Target, an Hpt domain protein from Paraburkholderia: MKPVGATKQAGFAGDPHLLQQKALELAGGDHVTARRLLEMIAQTDRTALAALRDSFRTASWDGVGSAAHRIAGSARMLECHEVFALLTRLEAAARGRDIVLATALLPHVADALGELGASIGKALTSTD

Starting design, a 63-residue minibinder: VLEIDLPDPLDNEYAHILLGLIRKHRANRSLSPAERRRRVRMFAEELEDFLAGNGITVTIPVD

In silico complex, binder last:
């Protein structure tokens, strides 16, 4: 019988240690490459989030879809499943021109990316 | 052999990191052929998606 309430399996985005381990695994054990991969993902996500917000501001639903697609790819690679699901829903909403759903998803997406970015930042600073 | 030269230096570096990981895992003789393909497919899909966002449509072979 498993203990209840101990499951945080989709919490890679909130756990810097798991992100470090995943990046090292992705890099085949190369610590330099693992660090650089995390840095590039964080930068790519920041750029995509800015593009996402600008696309909402200008009502560019193709822009929303494209930005969501890029972030979903990096989330899938890091196995950040909750982030991936949110971005996949946002991409689908934008592609289908479901403006009400896309607008409702934006604050949740922004919060999830803020948490992921903070966790990546901690992962990069805790290499000591 | 796929050659990538993107105008944004950071985008170009990310693409080359992914390409290097594809080559690294493709060459890993310690893995079964199926496991090698599975790992390479993951990085190939990410690189394909990233390049598509940069206006480049390619299919990256896993073999």
């Amino acid at each position: 019988m498993k203990p209840v309430g101990a499951t945080k399996q989709a919490g890679f985005a909130g756990d810097p240690h798991l992100l470090q381990q995943k990046a090292l695994e992705l890099a085949g054990g190369d610590h330099v490459t693992a660090r650089r991969l995390l840095e590039m993902i964080a930068q790519t996500d920041r750029t995509a989030l800015a593009a996402l917000r600008d696309s909402f501001r200008t009502a560019s639903w193709d822009g929303v879809g494209s930005a969501a697609h890029r972030i979903a790819g990096s989330a899938r690679m890091l196995e950040c499943h909750e982030v991936f699901a949110l971005l996949t829903r946002l991409e689908a909403a934008a592609r289908g021109r479901d403006i009400v759903l896309a607008t409702a998803l934006l604050p949740h997406v922004a919060d999830a990316l803020g948490e992921l970015g903070a966790s990546i930042g901690k992962a990069l600073t805790s290499t000591d | 052999v796929l050659e990538i030269d993107l105008p944004d230096p950071l985008d170009n570096e990310y693409a080359h990191i992914l390409l290097g990981l594809i080559r690294k895992h493709r060459a890993n003789r310690s893995l079964s052929p199926a496991e090698r393909r599975r790992r390479v497919r993951m990085f190939a899909e990410e690189l394909e998606d990233f390049l598509a966002g940069n206006g480049i449509t390619v299919t990256i072979p896993v073999d």

The site is a mostly helical surface where the target's hydrophobic L26, M40, I41 and M77 are bordered by charged residues such as R36 and R76. The binder's first helix lies along target T33, R36 and M40, while its second covers target L26, G73 and M77. All structures and binding effects described here come from computation, not from measurement. Each variant carries one swap in the binder and is compared with the working design, the best sequence up to that point.

## Variant 1: I17->H

The swap I17->H, in the first helix, scores far below the starting design. Binder I17 rests against target R36, whose long side chain offers a nonpolar stretch beneath its charged tip. With histidine, the binder cannot be placed reliably, so there are no new contacts to compare. A polar ring is probably a poor substitute for compact hydrocarbon here, and I17 stays.

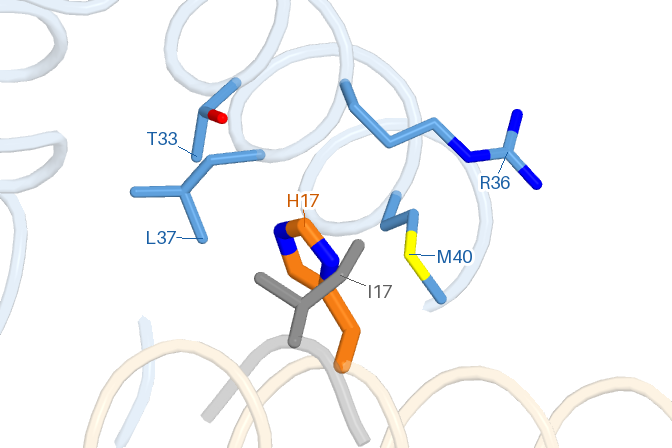
The I17->H swap near target T33, R36, L37 and M40, with the old side chain in gray, the new one in orange and target residues in blue. Dashes in these pictures mark polar contacts in a single prediction; the description keeps to bonds found in a majority of the models.

## Variant 2: K24->R

Further along the first helix, K24->R leaves the prediction about level. Both side chains donate a hydrogen bond to the backbone of target A27, and arginine adds a salt bridge with target D30. The extra pairing brings no clear benefit, perhaps because water competes for charges at the edge of the site. The working design keeps K24.

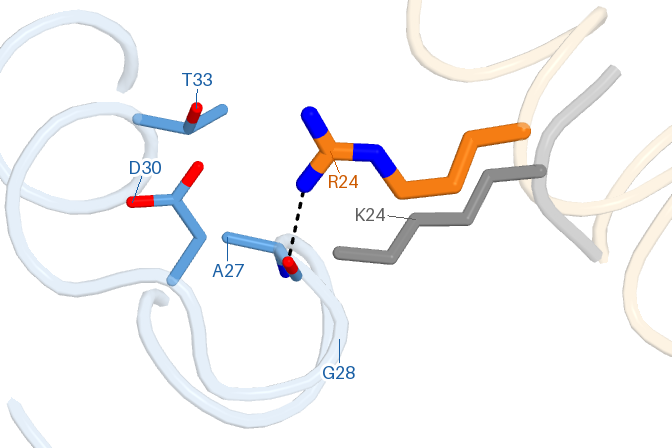
The K24->R swap beside target A27, G28, D30 and T33.

## Variant 3: L18->P

A large predicted loss follows L18->P. Binder L18 only grazes target M77, yet the proline variant has no dependable binding geometry. Proline lacks the backbone hydrogen that helical hydrogen bonding needs, so distortion of the first helix is a likelier cause than the loss of so light a contact.

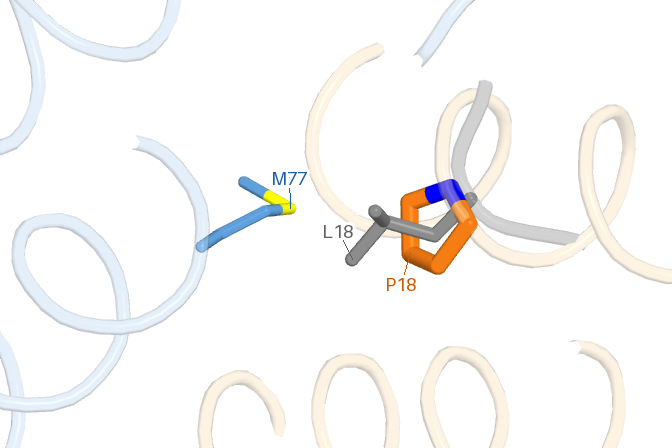
The L18->P swap near target M77, with the variant superimposed on the earlier design's pose.

## Variant 4: L21->F

With L21->F, the binder scores below the working design. The leucine, in the first helix, sits against target T33, and the model is unsure where the phenylalanine variant docks. Both residues are hydrophobic, which suggests that the difficulty lies in the size or shape of the ring.

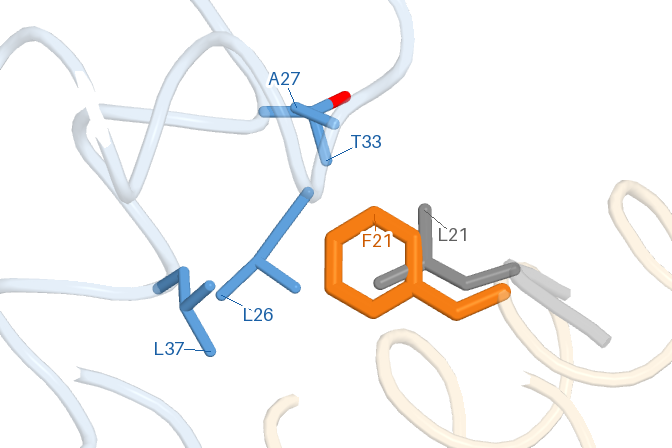
The L21->F swap among target L26, A27, T33 and L37.

## Variant 5: Y14->F

Removing a hydroxyl from the first helix through Y14->F gives a predicted loss. Binder Y14 lies against target M40 and I41. Phenylalanine could in principle do the same, but the variant's placement is uncertain. The tyrosine shows no hydrogen bond to the target, so the contacts do not explain why its hydroxyl matters.

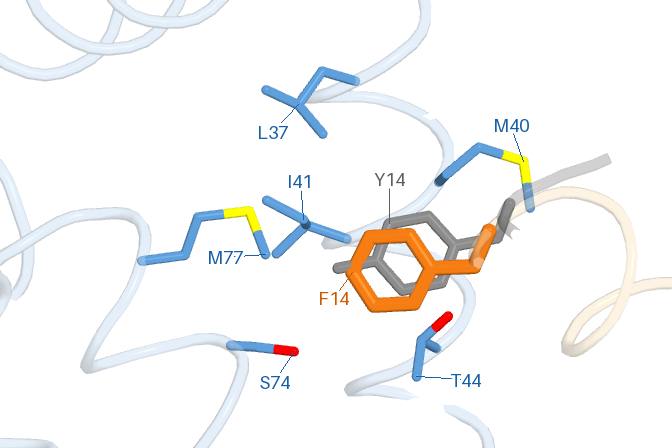
The Y14->F swap with target L37, M40, I41, T44, S74 and M77.

## Variant 6: L10->W

The L10->W variant scores about the same as the working design. At this first-helix position, tryptophan touches target M40 and Q43 just as leucine does. There appears to be room for a larger hydrophobic side chain, but the added bulk finds no new partner. L10 is retained.

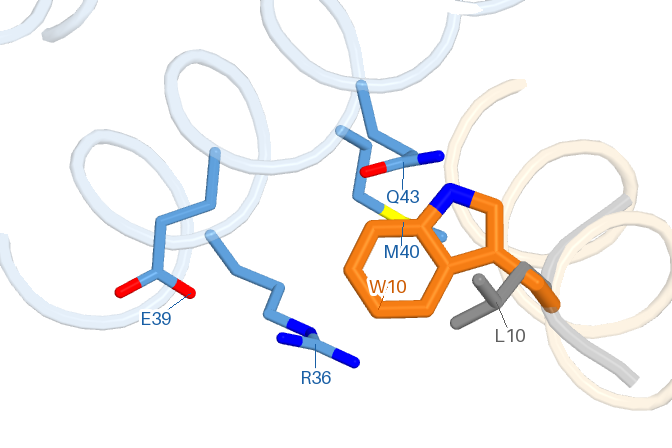
The L10->W swap next to target R36, E39, M40 and Q43.

## Variant 7: E13->Y

The first-helix swap E13->Y produces a large predicted loss. Binder E13 forms a salt bridge with target R36 and also leans on target M40. No trustworthy arrangement emerges for the tyrosine variant. A neutral ring cannot reproduce the charge pair, which may help to hold target R36 where binder I17 meets it.

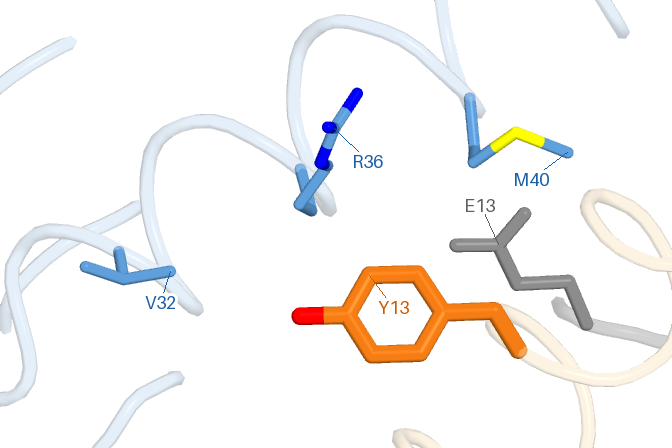
The E13->Y swap near target V32, R36 and M40.

## Variant 8: M42->I

In the second helix, M42->I scores above the working design. Methionine contacts target L26, whereas isoleucine settles against target M77. Binder L18, until now at the fringe of M77, also closes in on it. The shorter, branched side chain plausibly lets both helices fit more snugly around this methionine. I42 is carried forward.

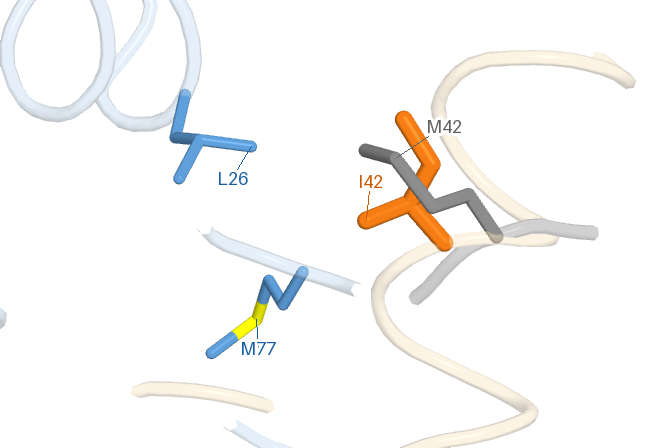
The M42->I swap with target L26 and M77.

## Variant 9: L18->I

The conservative swap L18->I scores below the new working design. Either side chain contacts target M77, so the contacts alone do not account for the difference. Isoleucine branches closer to the backbone and favors helices less than leucine does. Together with the proline result, this suggests that position 18 matters partly for the shape of the binder's own helix.

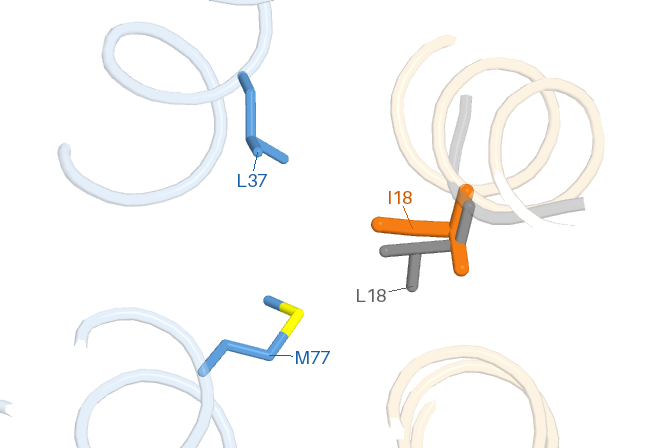
The L18->I swap beside target L37 and M77.

## Variant 10: Y14->N

Y14->N brings a large predicted loss. In the working design, tyrosine spans target M40, I41 and T44, but asparagine reaches only M40. Elsewhere, binder L10 loses target M40, binder L18 picks it up, and binder H25 meets target L26, without making up the deficit. The broad ring seems important for covering this patch, although the phenylalanine variant indicates that a ring alone does not match tyrosine.

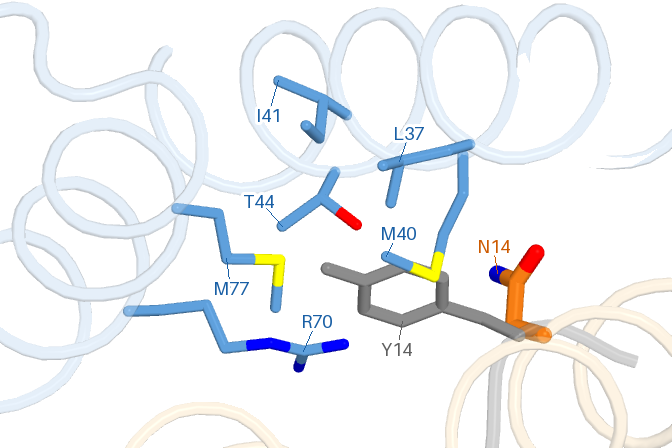
The Y14->N swap among target L37, M40, I41, T44, R70 and M77.

## Variant 11: E46->L

The second-helix variant E46->L falls far below the working design. Binder E46 lies against target M77, which might seem to invite a hydrophobic replacement, yet leucine leaves the complex poorly defined. The glutamate may serve a double purpose, with its nonpolar stem against methionine and its charge suited to a region that includes target R70 and R76.

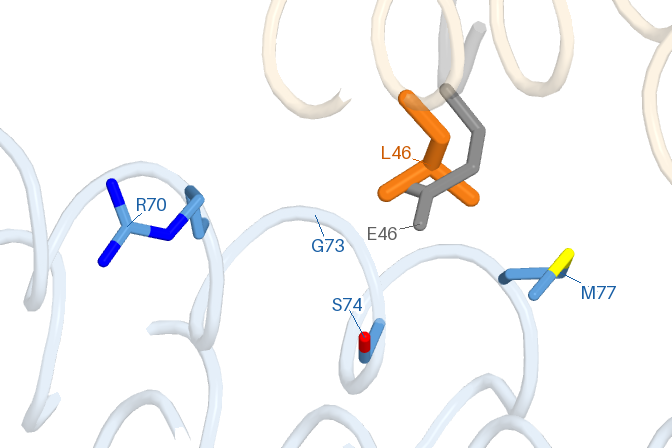
The E46->L swap near target R70, G73, S74 and M77.

## Variant 12: I42->E

Introducing a charge with I42->E causes a large predicted loss. The isoleucine's contact with target M77 disappears, and glutamate finds no lasting partner on the target. A salt bridge forms between binder D49 and target R76 but does not compensate. The likely cost is placing a carboxylate, which prefers water, at a hydrophobic patch.

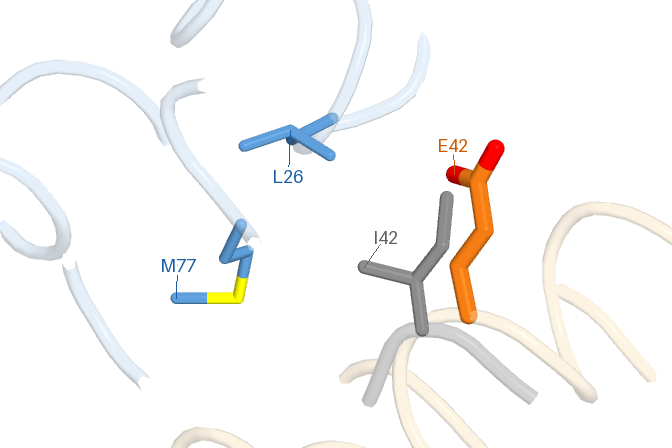
The I42->E swap with target L26 and M77.

## Variant 13: F50->V

F50->V, in the second helix, yields a predicted gain. Phenylalanine presses against target R70, while the smaller valine hardly reaches it. Binder D11 now forms a salt bridge with that arginine, and binder L18 loses its contact with target M77. One reading is that removing the ring frees R70 to pair with an acidic partner. V50 joins I42 in the working design.

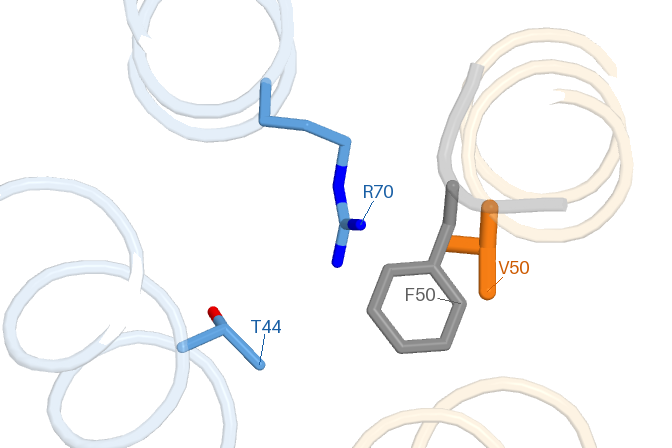
The F50->V swap beside target T44 and R70.

## Variant 14: E45->N

The prediction is essentially unchanged by E45->N in the second helix. Glutamate forms a salt bridge with target R76, which asparagine merely brushes, and binder E35 comes near the like-charged target E25. This salt bridge apparently contributes little overall, much like the one added by K24->R. The working design keeps E45.

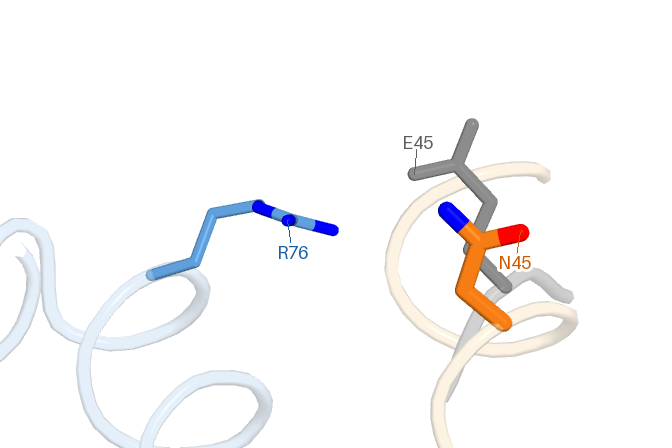
The E45->N swap next to target R76.

## Variant 15: I42->F

With I42->F, the design scores far below the working one. Isoleucine fits against target M77, whereas the phenylalanine variant cannot be docked with any certainty. Hydrophobicity alone seems insufficient here. Isoleucine outranks flexible methionine, charged glutamate and bulky phenylalanine, which points to a space suited to a compact nonpolar side chain.

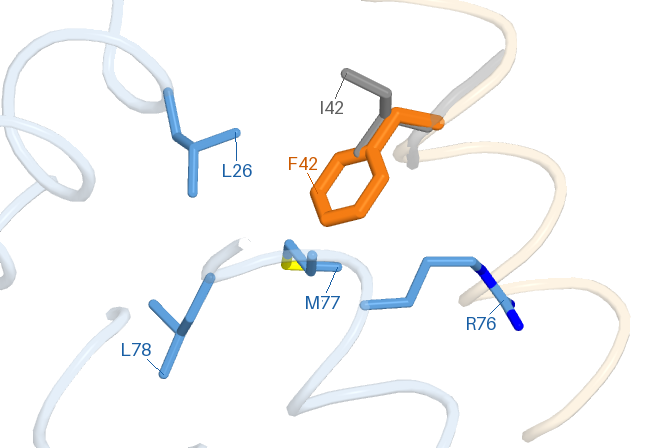
The I42->F swap near target L26, R76, M77 and L78, with the variant overlaid on the earlier design's pose.

## Variant 16: R39->Y

A predicted gain comes from R39->Y in the second helix. Arginine makes only glancing contact with target E25 despite their opposite charges. Tyrosine both lies against E25 and hydrogen-bonds to it. The neighboring binder R38 also gains salt bridges with target E25 and E79, though it approaches the positive target K22. The benefit may come from the tyrosine's own contacts, from those of R38, or from both. Y39 is carried forward.

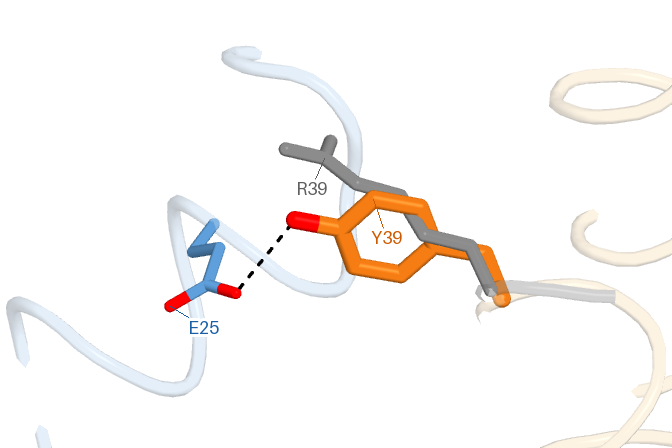
The R39->Y swap with target E25.

## Variant 17: L10->D

L10->D scores far below the working design. Leucine at this stage contacts target M40, Q43 and T44, while aspartate holds no consistent contact. The salt bridges from binder D11 to target R70 and from binder K24 to target D30 vanish, as does the contact of binder E46 with target G73, although binder Y39 gains target L26. Since tryptophan is tolerated, position 10 probably needs nonpolar surface more than one exact shape.

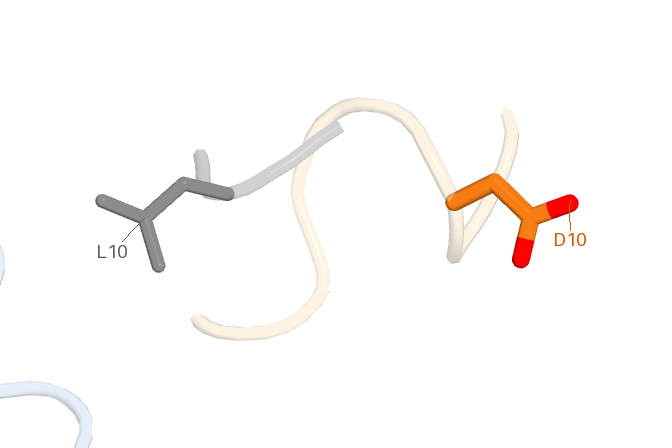
The L10->D swap, with the earlier binder superimposed on the variant's pose.

## Variant 18: E46->W

The result of E46->W is a large predicted loss. Glutamate sits against target G73 and M77, whereas tryptophan keeps M77 and reaches across to target M40 and I41. Binder Y39 gains target L26, but binder L10 loses target M40 and T44, and binder E13 also loses M40. The large ring appears to compete with the first helix for the same surface. Because leucine also fares badly, losing the glutamate's charge or polarity may matter as well.

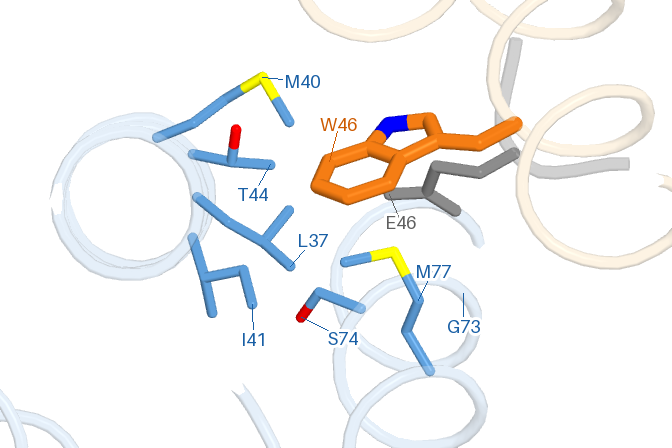
The E46->W swap among target L37, M40, I41, T44, G73, S74 and M77.

## Variant 19: I17->Y

I17->Y places the binder far below the working design. Isoleucine contacts target R36 and M40. Tyrosine keeps both, adds target T33 and L37, and hydrogen-bonds to the T33 backbone. Meanwhile, binder L10 loses target M40 and binder L21 loses target L37, so the ring seems to make its contacts at its neighbors' expense. As with histidine, an aromatic side chain appears to suit this position poorly.

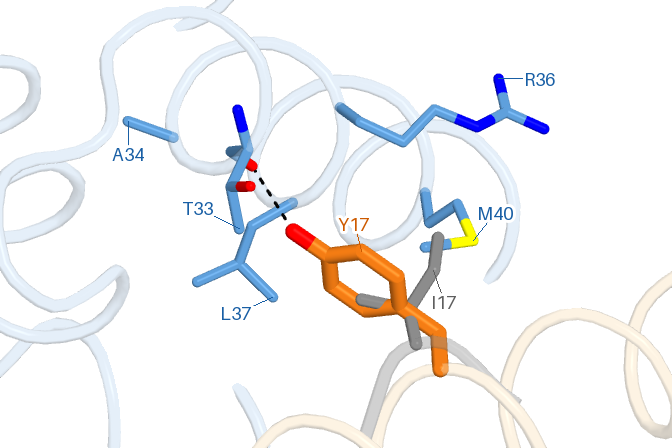
The I17->Y swap near target T33, A34, R36, L37 and M40.

## The final design

The best design is variant 16, which combines M42->I, F50->V and R39->Y. It scores far above the starting design, and its interface is predicted with confidence.

Final sequence: VLEIDLPDPLDNEYAHILLGLIRKHRANRSLSPAERRRYVRIFAEELEDVLAGNGITVTIPVD

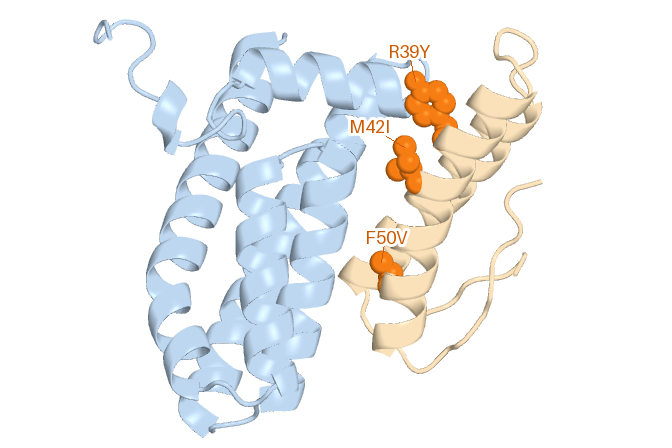
The final complex, with the target in pale blue, the binder in pale orange and the side chains that differ from the start as orange spheres.

## What the target wants from a binder

The predictions favor a closely fitted hydrophobic center shared between two helices. On the first, binder L10, Y14 and I17 surround target M40, and binder L21 covers target T33 and L37. Position 10 accepts leucine or tryptophan, and position 14 prefers tyrosine with both its ring and its hydroxyl. Positions 17 and 21 do better with aliphatic side chains than with the rings tried, while position 18 favors leucine despite little direct contact. On the second helix, binder I42 and F43 cover target L26 and M77. Compact isoleucine is the best residue tried at 42, and F43 is untested.

Around this center, the predictions favor particular polar residues. Binder E13 pairs with target R36, and binder E46 is preferred over hydrophobic replacements beside target G73 and M77. Tyrosine at binder position 39 engages target E25 alongside binder R38, and a small residue at 50 appears to leave target R70 available to binder D11. Salt bridges are not equally valuable, since adding one at binder position 24 or removing one at 45 makes little difference.

The changes to avoid in the binder are acidic residues at 10 and 42, proline at 18, rings at 13, 17, 21 and 42, and hydrophobic replacements for E46. A larger side chain can touch more of the target and still lower predicted binding, so each swap is best judged together with its effect on the rest of the interface.